The target was a viral A-type inclusion protein from Aureispira, possibly a single domain of it: MKYLFLCLAFIGLLTVACEEKAAEEDKTQVEDTADFKLSSQAEDLYQIVGEKHDTAMLLMKNIEQAKSALRLKMEGLETGAEKDAILDLLMALKKADDGMMNWMREFKSTELNDEEYKAMSEQEIMAYLKKEEQKIEQVHIDMLTSIENGKKFLEK

The starting design was an 89-residue minibinder: LSSLERDMVIYLLYKILDILNLAKIKGEKELSEEAKAEVVEILREIAEEVGIKSKEETEEVIEIFKEVVEDHPSEEYKKYVEEEIKKVL

Structure prediction before any mutation:
Amino acid sequence: MKYLFLCLAFIGLLTVACEEKAAEEDKTQVEDTADFKLSSQAEDLYQIVGEKHDTAMLLMKNIEQAKSALRLKMEGLETGAEKDAILDLLMALKKADDGMMNWMREFKSTELNDEEYKAMSEQEIMAYLKKEEQKIEQVHIDMLTSIENGKKFLEK
Amino acid sequence: LSSLERDMVIYLLYKILDILNLAKIKGEKELSEEAKAEVVEILREIAEEVGIKSKEETEEVIEIFKEVVEDHPSEEYKKYVEEEIKKVL
Repeated sequence: MKYLFLCLAFIGLLTVACEEKAAEEDKTQVEDTADFKLSSQAEDLYQIVGEKHDTAMLLMKNIEQAKSALRLKMEGLETGAEKDAILDLLMALKKADDGMMNWMREFKSTELNDEEYKAMSEQEIMAYLKKEEQKIEQVHIDMLTSIENGKKFLEK
Repeated sequence: LSSLERDMVIYLLYKILDILNLAKIKGEKELSEEAKAEVVEILREIAEEVGIKSKEETEEVIEIFKEVVEDHPSEEYKKYVEEEIKKVL
């Protein structure tokens, strides 16, 4: 109990000394009386992860446009090397597409997964968020690469 | 909807836009039964994965859909999907 308050005091500079919400105190005798808040360091990393996600989300329209153009070009083709190349490009676009959706399904947000964050140490939270930052950056790279390769093909 | 939930809805509705774009390329006046089934499966995914729980959230999904498909030329396709959102969600 005292160590939970020390973690909040270690965050130290929470401008909102978020008082325990009165409704939550009716629920429990446990001395964990504060709403969960990330440390300042963890919050900064959480925001970076969110910003990287939001930036990659801007590419959804480009993915859709590339798929549509490639499908249209493929419908005019007989079976052969050019059609196979288009199928490979569509596969890469699909993989990037699925990568973003899977990341969103698996990502633990503080709003929806607060119990999982409460069960983690600060070190575990930082490690989790660093891993998720790398994963969303890879999703972003896969989206960019699939879009660029599709555009290069269509420009031929 | 939370920020992440909203983004999941947007992403799944772009998959529906892809279905509508393909139907347009094929010159179909109405969505095929296969395309309709795909739309419904995506809407079920929105309901289950995102957890739409209120009429207010259903209305938010409809507003997001309208933004996603704003530039699509087929008002008939858009109207079909909007009605399916109301039924499924």

The site was mostly helical. On the target, Met57, Met60, Met100, Met101 and Met104 formed a hydrophobic patch, bordered by His53, Asp54, Asp97 and Arg105. Glu64, Lys67 and Arg71 lay toward one end, and a loop carrying Phe107 and Leu112 toward the other. The binder laid its first helix along this surface and served as the current lead until a candidate surpassed it. All structures and outcomes here are model predictions, untested by experiment.

The first candidate, I25T, was predicted to leave binding essentially unchanged and was not kept. Binder residue 25 rested against target Leu72 both before and after, suggesting that this peripheral contact tolerated a smaller, more polar side chain.

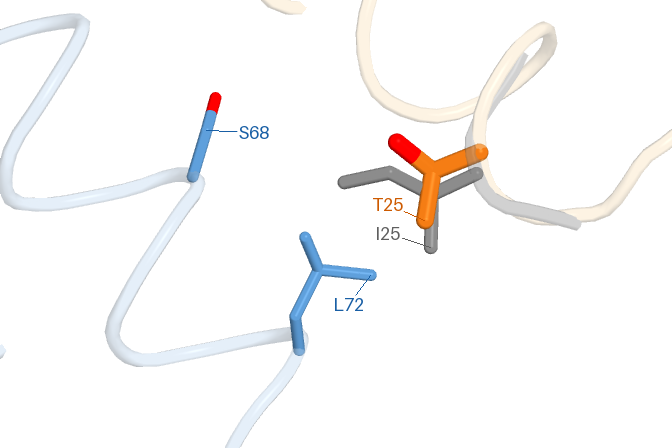
I25T near target Ser68 and Leu72, with the old side chain gray, the new one orange and target residues blue. Dashes in these pictures mark polar contacts in a single prediction; the text follows the consensus of the predictions, so the two can differ.

M8N was strongly disfavored by the calculation. Binder Met8 had nestled against target Met101, Met104 and Arg105, whereas asparagine yielded no reliable binding arrangement. A short, polar amide was probably a poor substitute for a long, flexible side chain among methionines.

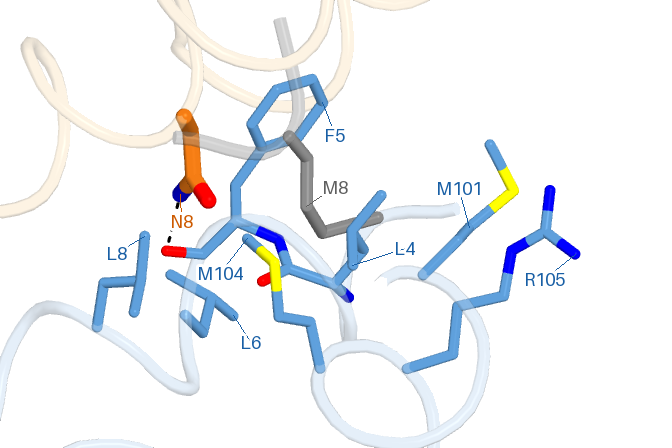
M8N with target Met101, Met104 and Arg105.

Together, D7R and D18T were expected to hurt. Binder Arg7 turned a like-charge encounter with target Asp54 into a salt bridge, but gave up the hydrogen bond to His53 and contact with Met57. Binder Thr18 touched target Glu64 and lacked the aspartate's salt bridge to Arg71. Either mutation could have been responsible, and removing apparent repulsions did not rescue the pair.

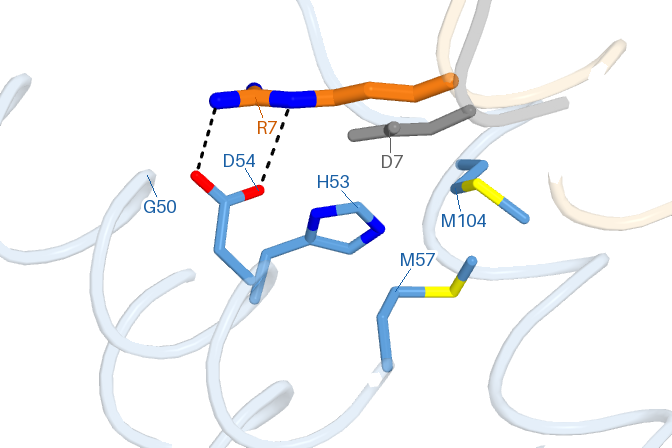
D7R with target His53, Asp54 and Met57.

L4H was predicted to impair binding severely. Binder Leu4 had leaned on target Met104, and with histidine the complex could no longer be modelled with confidence. The flat, polar ring probably suited this hydrophobic spot less well than leucine.

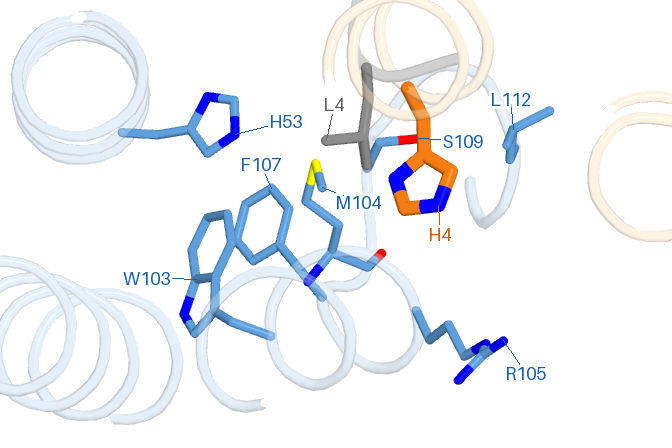
L4H with target His53, Met104 and Phe107.

The combination of D7M and N21H was computed to be highly unfavorable. It replaced two hydrogen-bonding binder residues, Asp7 facing target His53 and Asn21 facing target Glu64. No dependable structure emerged to show which mutation mattered more.

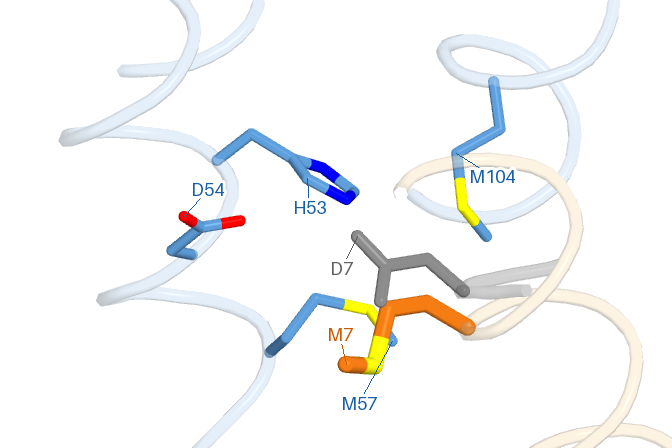
D7M laid onto the earlier design's pose, with target His53, Asp54 and Met57.

E5D was predicted to destabilize the complex. Binder Glu5 had reached target Leu112, but aspartate, one methylene shorter, held no lasting contact. Binder Leu4 also left target Met104, and binder Asp7 left target Met57. Shorter reach and aspartate's weaker preference for helices may both have contributed.

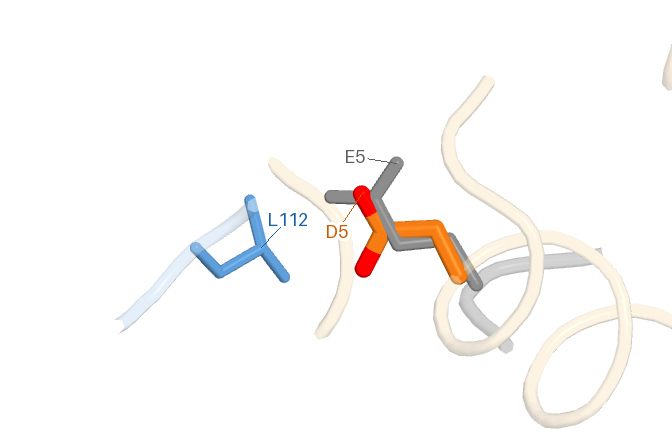
E5D with target Leu112.

The calculation disfavored M8A. Alanine lost the methionine's contacts with target Met101, Met104 and Arg105, and the binder shifted, pulling its Tyr11 off target Met100 and its Ile25 off target Leu72. Read alongside M8N, this suggested that position 8 needed hydrophobic bulk.

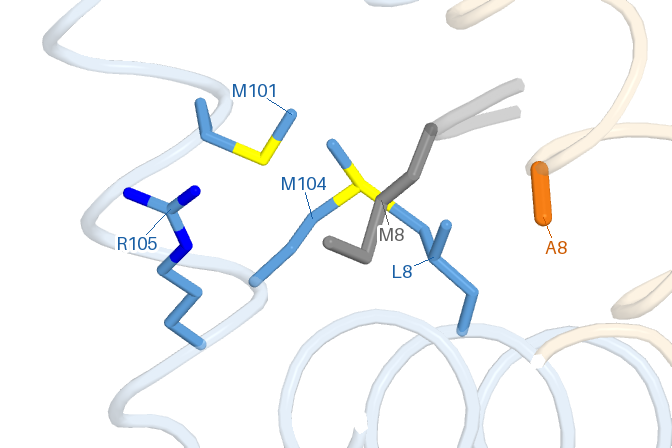
M8A with target Met101, Met104 and Arg105.

Y11R was expected to hurt binding. Binder Tyr11 had sat in the methionine patch while hydrogen-bonding to target Asp97. Arginine kept the bond to that residue's backbone and formed salt bridges with target Asp97 and Asp98, but lost Met57 and Met100. The new charge pairs apparently could not replace a ring in this setting.

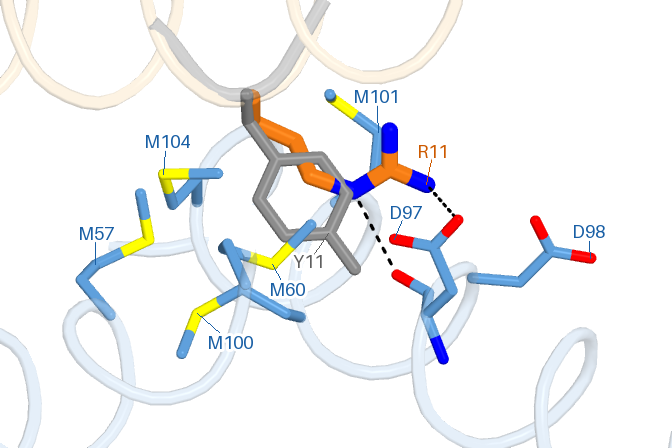
Y11R with target Met57, Met60, Asp97, Asp98 and Met100.

I10V was computed to be roughly neutral, so the starting design remained the current lead. The smaller binder residue kept target Met60 and exchanged Met57 for target Leu6. Elsewhere, binder Leu4 gained target Phe107 while binder Ile25 lost target Leu72, changes that may have balanced out.

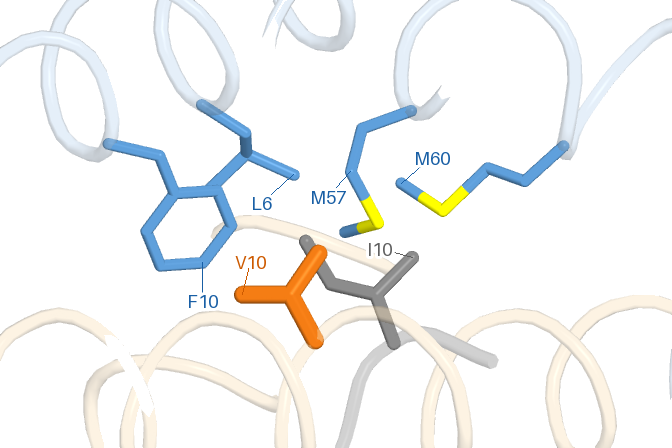
I10V with target Leu6, Met57 and Met60.

L12F was predicted to improve binding and became the current lead. Both side chains at binder position 12 touched target Met101, but an aromatic ring can offer methionine a broader, polarizable surface, which may explain the gain. Other contacts also rearranged: binder Lys15 paired with target Glu64, while binder Glu45 lost its salt bridge to target Arg105.

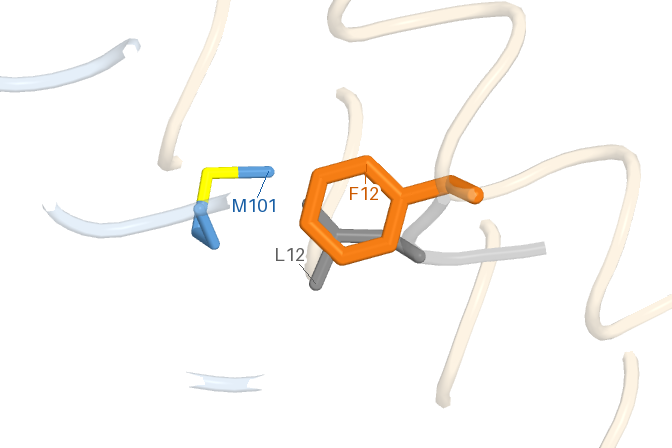
L12F with target Met101.

D18E was favored by the calculation and was carried forward. In the current lead, binder Asp18 had hydrogen-bonded to target Ser68 while pressing against the similarly charged Glu64. The longer glutamate formed a salt bridge with target Lys67, although it approached the acidic Asp97. Binder Leu17 and Asn21 also regained contact with target Glu64. The extra reach plausibly let the carboxylate find a better partner.

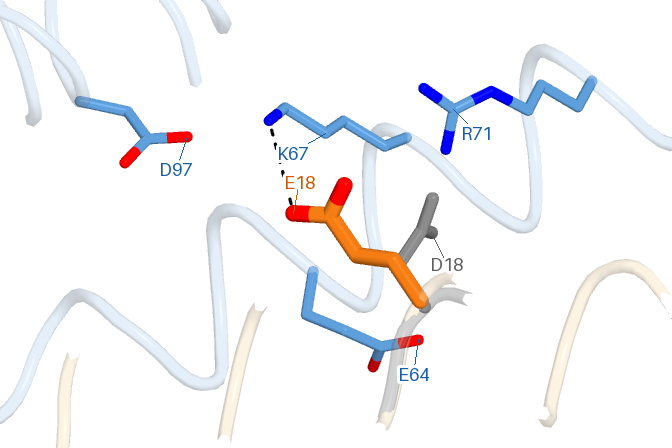
D18E, with the old binder laid onto the new pose, among target Glu64, Lys67, Arg71 and Asp97.

S2F was predicted to stabilize the complex, and it too joined the current lead. Binder Ser2, in the loop before the first helix, had only grazed target Glu111 and Leu112. Phenylalanine settled against target Tyr46, Gly50, His53 and Phe107, and binder Leu4 gained Phe107 as well. Glycine's lack of a side chain probably left room for the ring among these aromatic neighbors.

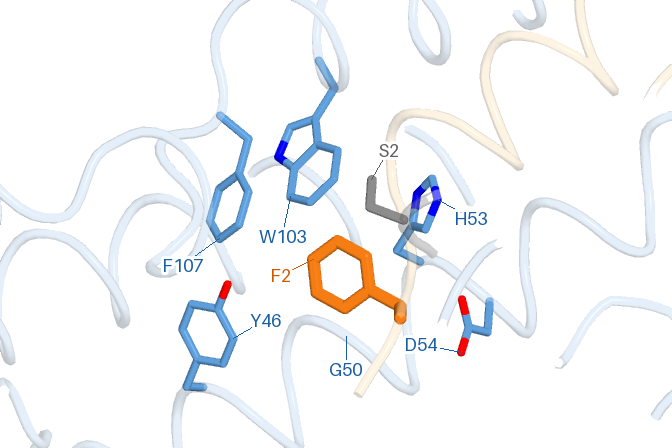
S2F, with the old binder laid onto the new pose, among target Tyr46, Gly50, His53 and Phe107.

Pairing R6K with Y11F was predicted to impair binding greatly. Binder position 6 made no persistent contact either way, and Phe11 retained the tyrosine's neighbors while adding target Met100. However, the binder moved, and its Phe2 left target Gly50, His53 and Phe107. Phenylalanine lacked a hydrogen-bond donor for target Asp97, but the tyrosine had shown no such bond in the current lead either, so the cause remained uncertain.

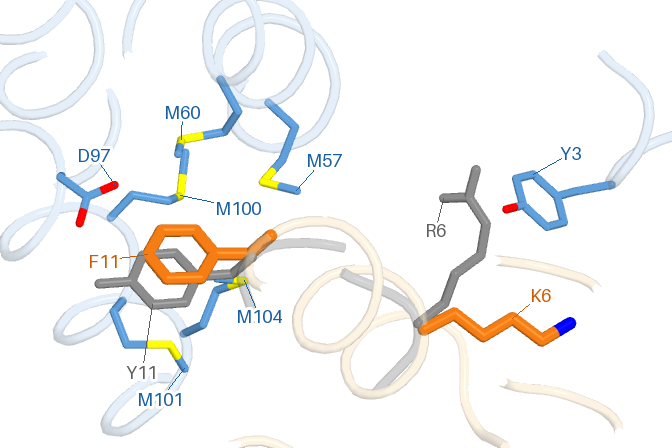
Y11F and R6K, with target Met60, Asp97, Met100, Met101 and Met104.

E5L made no appreciable difference to predicted binding and was set aside. Binder Leu5 sat against target Leu112, which the glutamate by then only brushed, but binder Leu4 lost target Phe107. Position 5 apparently did not require a negative charge.

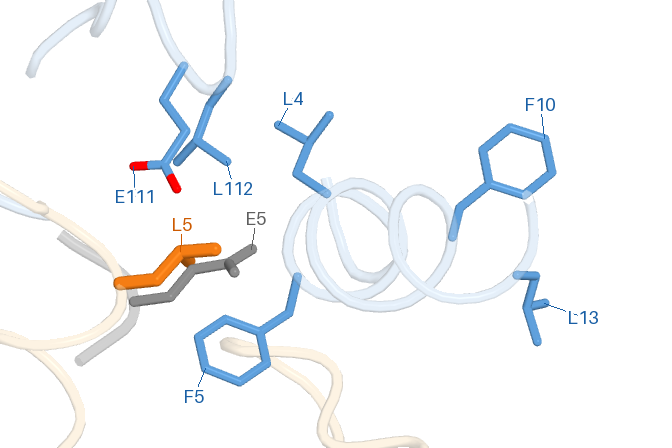
E5L with target Glu111 and Leu112.

Y11H was computed to be about as favorable as the current lead, which stayed in place. Binder His11 kept the tyrosine's contacts, added target Met100 and hydrogen-bonded to the side chain and backbone of target Asp97. Binder Phe2, however, moved from target Gly50, His53 and Phe107 to Glu111 and Leu112, perhaps offsetting those gains.

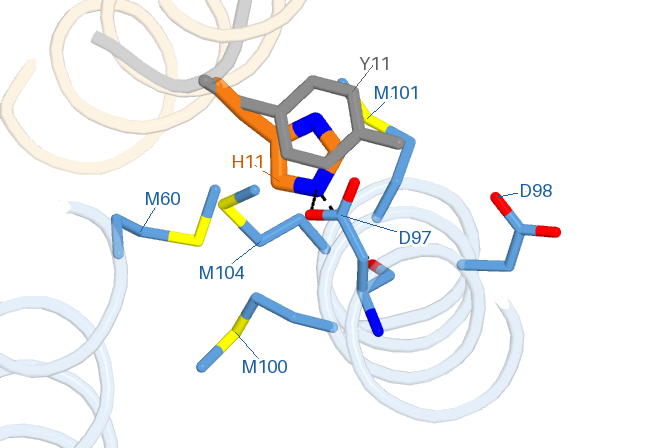
Y11H with target Met60, Asp97, Met100, Met101 and Met104.

A candidate combining E5Y and N21K was disfavored by the calculation. Binder Tyr5 contacted the target's Leu4 and Leu112, while binder Lys21 gave up the asparagine's hydrogen bonds to target Glu64 and Ser68 and scarcely reached Gln65. The binder shifted, taking its Tyr14 and Leu17 off target Glu64. The lost bonds were a plausible cause, though neither mutation was tried alone.

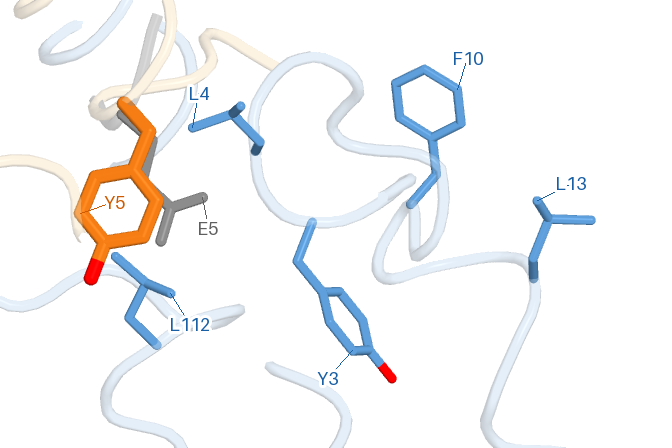
E5Y with target Leu4 and Leu112.

R6K together with D7I was expected to hurt substantially. Binder Lys6 only skimmed target Leu13. Binder Ile7 kept target His53 and Met57 and added Phe10, but could not hydrogen-bond to the histidine. The binder shifted, and its Phe2 again left target Gly50, His53 and Phe107. Since R6K appeared in both this candidate and the Y11F pair, it could not be assumed harmless.

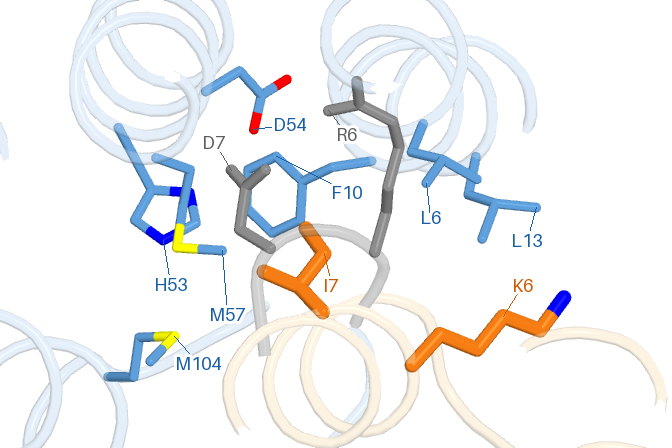
D7I and R6K, with target Leu13, His53, Asp54 and Met57.

Y11W with L22I was predicted to improve binding and became the current lead. Binder Trp11 preserved the contacts with target Met60, Met101 and Met104 and hydrogen-bonded to the side chain and backbone of Asp97. Binder Ile22 met target Arg71, where leucine had made no stable contact. The binder repositioned, bringing its Glu18 against target Arg71 and Glu64 and breaking the bond between binder Asn21 and target Ser68. Tryptophan's broad ring and NH donor plausibly suited the patch, but the two mutations' contributions could not be separated.

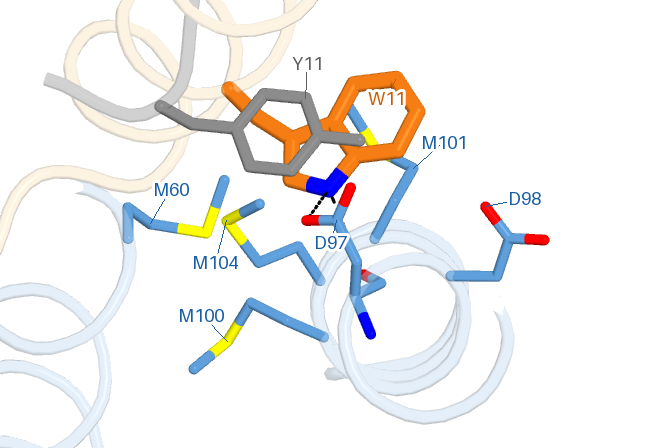
Y11W with target Met60, Asp97, Met101 and Met104.

That candidate was the best overall. Carrying S2F, Y11W, L12F, D18E and L22I, it had a confidently modelled interface and was predicted to bind far better than the starting design: LFSLERDMVIWFLYKILEILNIAKIKGEKELSEEAKAEVVEILREIAEEVGIKSKEETEEVIEIFKEVVEDHPSEEYKKYVEEEIKKVL

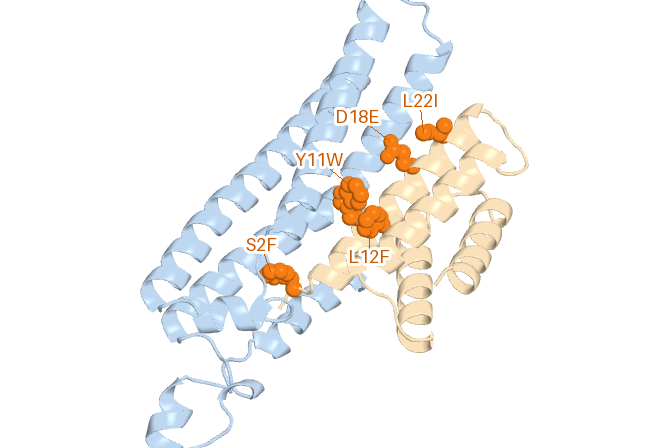
The whole final complex, with the target pale blue, the binder pale orange and side chains that differ from the start as orange spheres.

Overall, the predictions favored a helix presenting sizeable hydrophobic side chains to the target's methionines: leucine at binder position 4, methionine at 8 and phenylalanine at 12. At position 11, they pointed toward a ring able to donate a hydrogen bond to target Asp97, with tyrosine and histidine comparable and tryptophan favored in company with Ile22. Phenylalanine at binder position 2 extended the interface toward target Gly50, His53 and Phe107.

Around this core, the calculations favored glutamate at binder position 18, within reach of target Lys67 and Arg71. They also supported keeping binder Asp7 and Asn21, the hydrogen-bond partners of target His53 and Glu64, although these were only ever replaced in double mutations. Binder positions 10 and 25 tolerated the smaller residues tried, and position 5 accepted leucine.

The predictions argued against histidine at binder position 4, aspartate at 5, small or polar residues at 8, and arginine at 11. For this target, a new salt bridge was not enough to favor a candidate that also gave up contact with the methionine patch.